Client: A methionine sits on a helix in this site, with two more methionines close by. The target is pyridoxamine 5-phosphate oxidase from Acetobacterium, and the binder is a nanobody, numbered sequentially rather than by an antibody scheme.

Target: MNEVISYLNECGVFFISTVDGAKPKVRPFGFVMDYEGKLCICTSNKKPFFSQIKSNPSVEICSSKGAKWMRLQGNAVVCTTPESQAKALAVMPMLSGMYSVGDGSFEIIAIEDGIADFNTMTGEHHQVTL

Starting nanobody: QVQLQESGGGLVQAGGSLRLSCAASRSILSVADFNWYRQPPGMQRELVATITVKDITTYADSVKGRFTISRDRARNTVYLQMNSLKPEDTGVYYCNALKLDKDSLLTSDYWGQGTQVTVSS

Consultant: Every change in binding I describe, like every structure, is a model's prediction and not an observation. Each mutant is compared with the parent sequence, meaning the best design so far.

Client: What does Leu100Met do in the binder's CDR3?

Consultant: The starting nanobody has no reliable placement on the target, so Leu100 has no contacts I can name. The mutant ranks worse. Its placement is also uncertain, leaving no structural explanation.

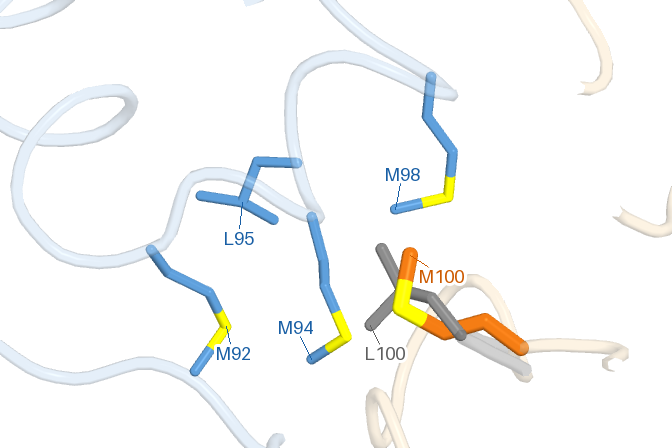
Leu100Met near target Met92, Met94, Leu95 and Met98, with the old side chain gray, the new one orange and target residues blue. In every panel, a dashed line is a polar contact in that particular model; the discussion ignores those that don't recur across predictions.

Client: And Leu100Phe, Lys102Gln and Ser104Ala together?

Consultant: These CDR3 residues likewise lack defined partners. The combination is computed to be unfavorable. No dependable pose emerges, and I can't single out one mutation.

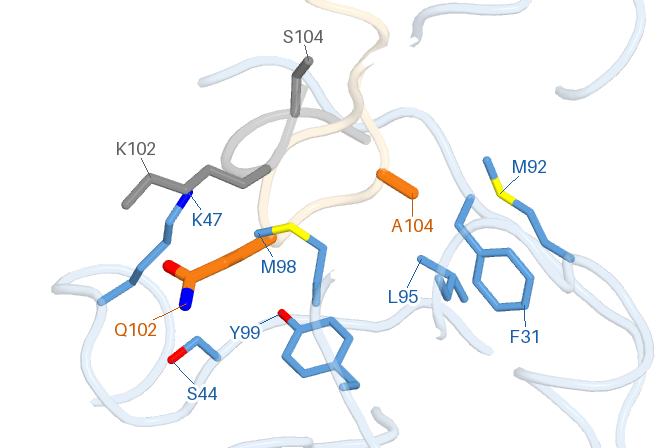
Lys102Gln and Ser104Ala, with target residues including Phe31, Lys47 and Met98.

Client: What about Leu105Val?

Consultant: The contacts of Leu105, also in CDR3, are undefined in the parent sequence. The smaller valine is predicted to impair binding. The pose remains unresolved, and the starting sequence stays.

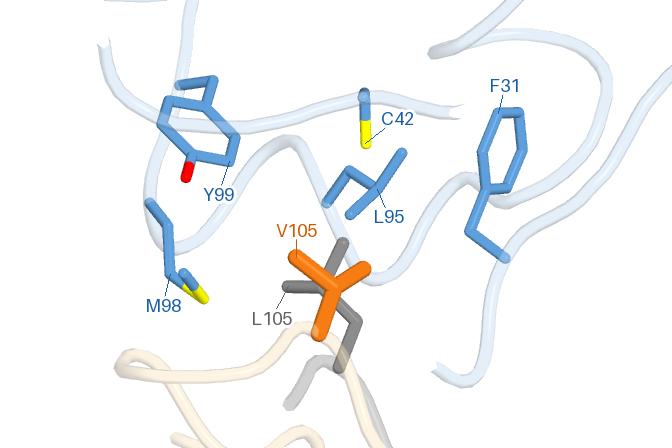
Leu105Val beside target Phe31, Cys42, Leu95, Met98 and Tyr99.

Client: How does Ala32Thr fare in CDR1?

Consultant: Ala32 has no assignable contacts either. This mutant ranks better and becomes the parent sequence. The nanobody now has a credible pose, with Thr32 just grazing target Met94. So light a touch hardly explains the gain, though a branched side chain might help shape the loop.

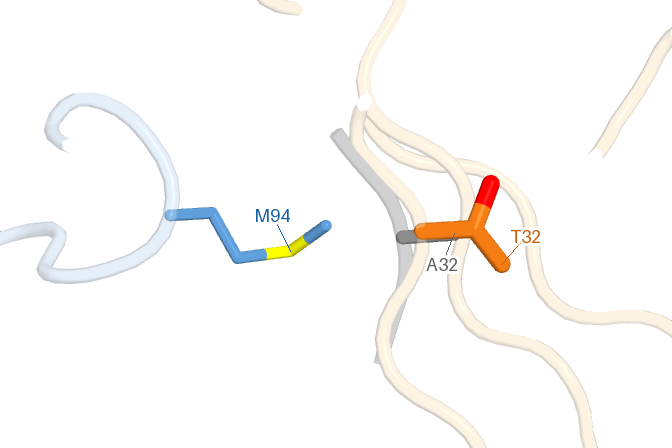
Ala32Thr beside target Met94.

Client: With Thr32 in place, what does Leu105Tyr do?

Consultant: Leu105 rests against target Phe31, Leu95 and Met98. Tyrosine is expected to enhance affinity, and it is carried forward. It keeps those partners, reaches target Phe29, Cys42, Thr43 and Tyr99, and hydrogen-bonds to Lys47 and Tyr99. The ring probably fills a largely hydrophobic pocket more fully while offering a hydroxyl to its polar groups. That fits valine's poorer ranking, although valine comes in a different background.

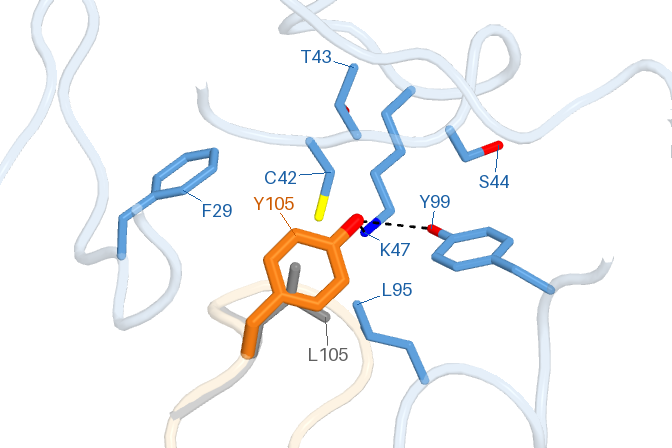
Leu105Tyr among target residues including Phe29, Cys42, Lys47 and Tyr99.

Client: What happens with Val53Asn, Lys99Trp and Ser104Leu?

Consultant: Val53, in CDR2, lies against target Met94 and Gly97. In CDR3, Lys99 brushes target Met94, while Ser104 touches target Pro28 and makes a backbone-to-backbone hydrogen bond with Gly30. The mutant is far less likely to bind, by the model, and has no reliable pose. A lost nonpolar contact or crowding by either larger side chain could be responsible, but the effects aren't separable.

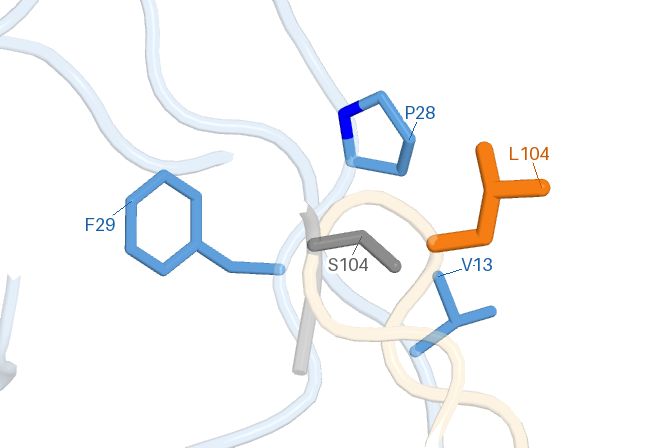
Ser104Leu, overlaid on the parent sequence's pose, with target Val13, Pro28 and Phe29.

Client: How does Leu100Met fare in the current parent sequence?

Consultant: Here Leu100 nestles among target Met92, Met94, Leu95 and Met98. The mutation is computed to be strongly unfavorable, and the placement becomes uncertain. Methionine ranks worse in both backgrounds, so hydrophobicity alone seems insufficient. Leucine's compact, branched shape may fit these flexible target side chains better.

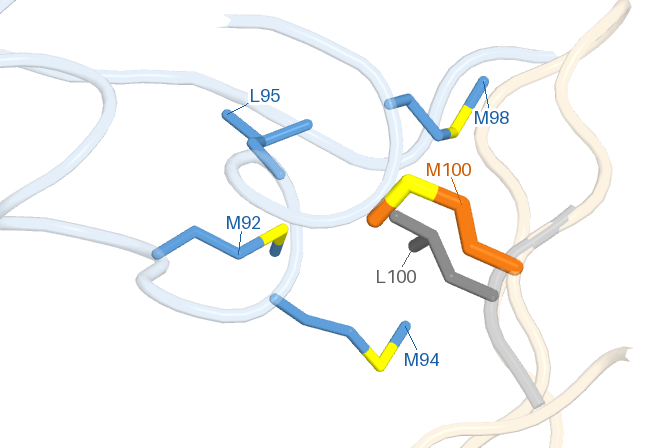
Leu100Met with target Met92, Met94, Leu95 and Met98.

Client: And Asp103Glu?

Consultant: Asp103, in CDR3, forms a salt bridge with target Lys47. The mutant ranks about the same, so the parent sequence stays. Glu103 has a backbone hydrogen bond to that lysine instead, which suggests the salt bridge is replaceable.

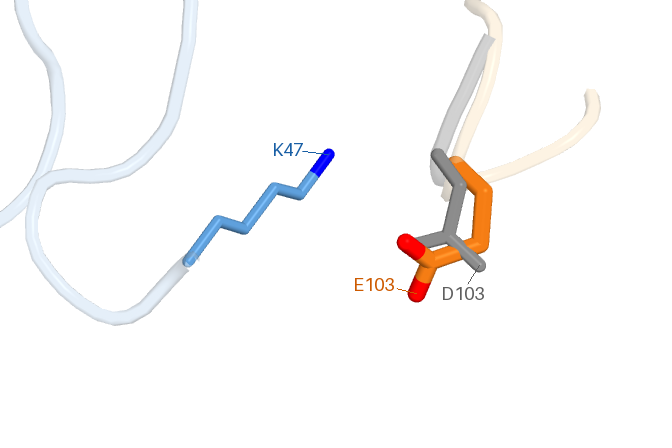
Asp103Glu beside target Lys47.

Client: What does Asp33Leu do in CDR1?

Consultant: Asp33 sits against target Met94. Leucine is predicted to impair binding severely, with no convincing pose left. A hydrophobic residue might seem a natural partner for methionine, but aspartate's polarity may support the binder's loop conformation. The contact alone doesn't explain the result.

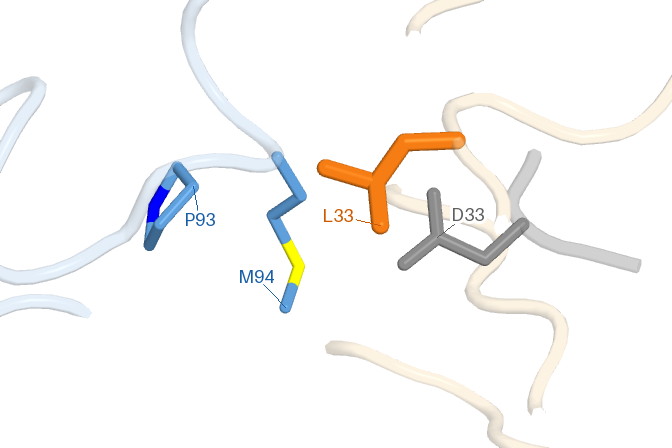
Asp33Leu near target Pro93 and Met94.

Client: What about Leu106Asn in CDR3?

Consultant: Leu106 covers target Val13, Phe29 and Gly30. The mutant ranks far worse and can't be placed with confidence. Asparagine is similar in size but polar, so it is probably a poor cover for this nonpolar patch.

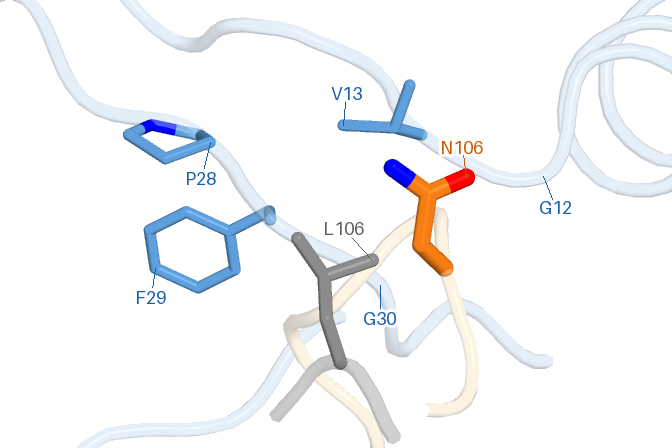
Leu106Asn, overlaid on the parent sequence's pose, with target residues including Val13, Phe29 and Gly30.

Client: How about Lys99Leu, Asp103Glu and Asp109Glu together?

Consultant: All are in CDR3. Lys99 grazes target Met94, Asp103 pairs with target Lys47, and Asp109 has no consistent partner. The combination is computed to be favorable and becomes the parent sequence. Leu99 still only grazes Met94, Glu103 has a backbone hydrogen bond to Lys47, and Glu109 makes no lasting contact. Since Asp103Glu alone is about neutral, the other mutations may contribute, but neither is isolated and the contacts offer no clear reason.

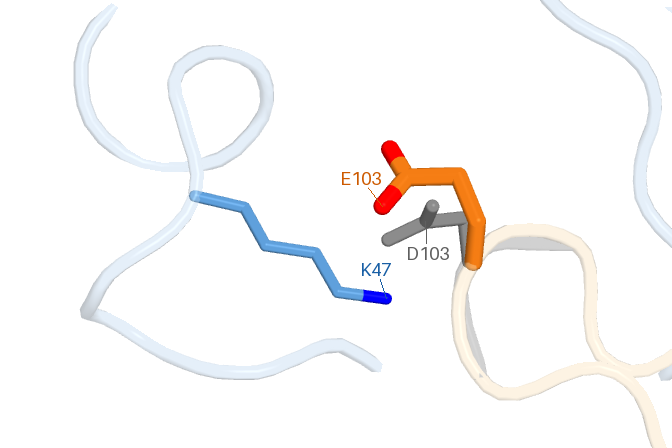
Asp103Glu with target Lys47.

Client: From there, what do Leu98Tyr, Leu99Pro and Leu106Ala do?

Consultant: In CDR3, Leu98 leans on target Met94, Leu99 skims it, and Leu106 covers target Val13, Phe29 and Gly30. The set is expected to reduce affinity sharply, and no trustworthy pose remains. Tyrosine adds bulk, proline restricts the backbone and alanine removes hydrophobic surface. Any of these could contribute.

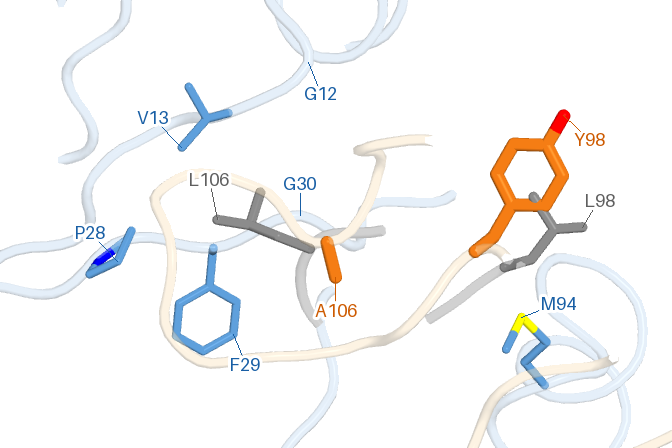
Leu106Ala and Leu98Tyr, overlaid on the parent sequence's pose, with target residues including Val13, Phe29 and Met94.

Client: And Thr107Ile?

Consultant: Thr107, in CDR3, has only a glancing contact with target Met92. Predicted binding is essentially unchanged, and threonine stays. Ile107 does settle against target Met94, so an added hydrophobic contact need not bring a gain.

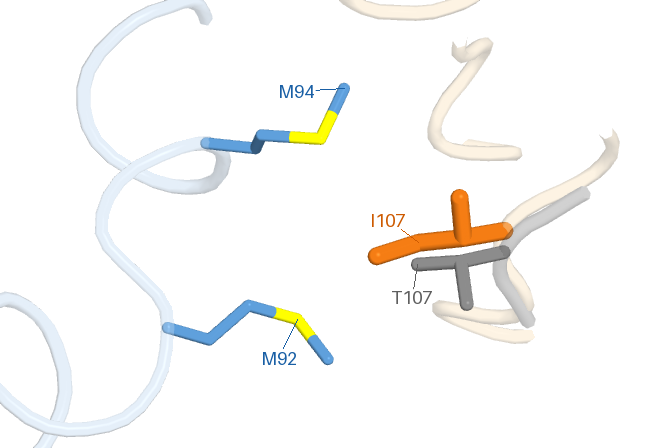
Thr107Ile near target Met92 and Met94.

Client: What does Asp33Leu do in this background?

Consultant: The binder's Asp33 still touches target Met94. The mutant is again far less likely to bind, by the model, and loses its defined pose. The repeat strengthens the inference that aspartate supplies something leucine can't, without revealing what.

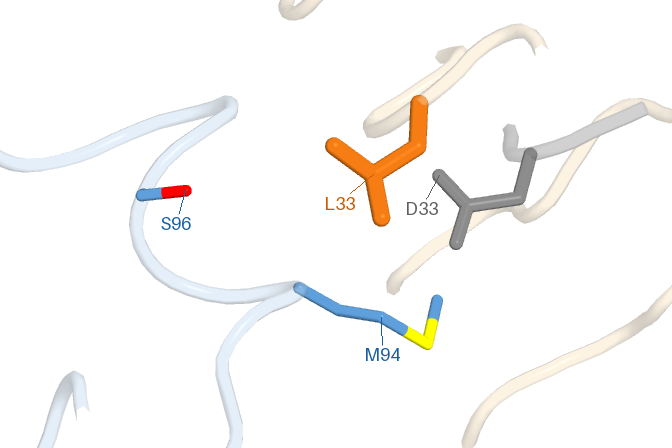
Asp33Leu near target Met94 and Ser96.

Client: What about Leu98Phe?

Consultant: The binder's Leu98 rests on target Met94. The mutant ranks far worse. Phe98 makes no steady contact with the target, and the changes spread: binder Val31 loses target Gly97, and binder Leu100 loses target Met92. The ring may be too bulky here, shifting how the loops meet the helix.

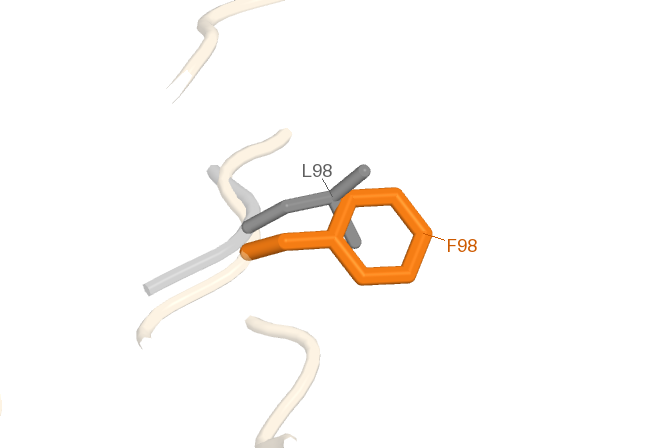
Leu98Phe, with the earlier binder overlaid on the mutant's pose and no target residue near enough to draw.

Client: Which design comes out best overall?

Consultant: The one carrying Ala32Thr, Lys99Leu, Asp103Glu, Leu105Tyr and Asp109Glu. It ranks far better than the start, and its interface is predicted with confidence.

Its sequence: QVQLQESGGGLVQAGGSLRLSCAASRSILSVTDFNWYRQPPGMQRELVATITVKDITTYADSVKGRFTISRDRARNTVYLQMNSLKPEDTGVYYCNALLLDKESYLTSEYWGQGTQVTVSS

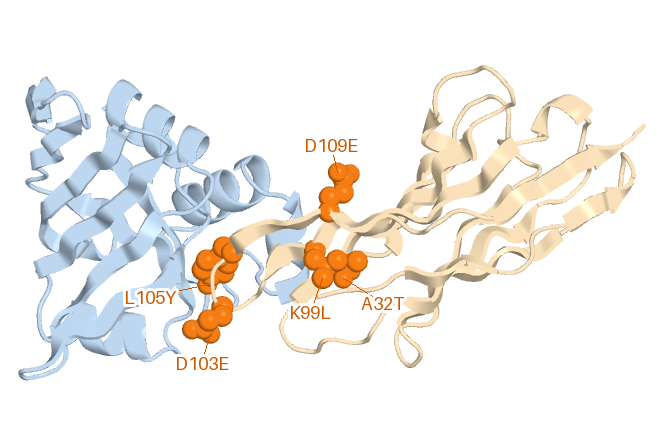
The whole final complex, with the target pale blue, the binder pale orange and side chains that differ from the start as orange spheres.

Client: So what does this target want from a binder?

Consultant: The predictions favor compact aliphatic side chains against the methionine-rich helix. Binder Leu98 and Leu100 meet target Met94, with Leu100 also reaching Met92, Leu95 and Met98. Binder Val31, Val53 and Lys54 line the same helix, though no single mutant tests them. In CDR1, threonine is preferred to alanine at 32, and aspartate to leucine at 33.

Further along CDR3, the predictions favor tyrosine at 105, for aromatic packing plus hydrogen bonds, and a hydrophobic leucine at 106 over target Val13 and Phe29. Backbone hydrogen bonds link binder Lys102 and Glu103 to target Lys47, and binder Ser104 to target Gly30. Either acidic residue serves at 103, and either threonine or isoleucine at 107.

They argue against giving the binder phenylalanine at 98, methionine at 100, leucine at 33, a small valine at 105 or a polar asparagine at 106. Although much of this site is hydrophobic, shape appears to matter more than simply adding nonpolar bulk.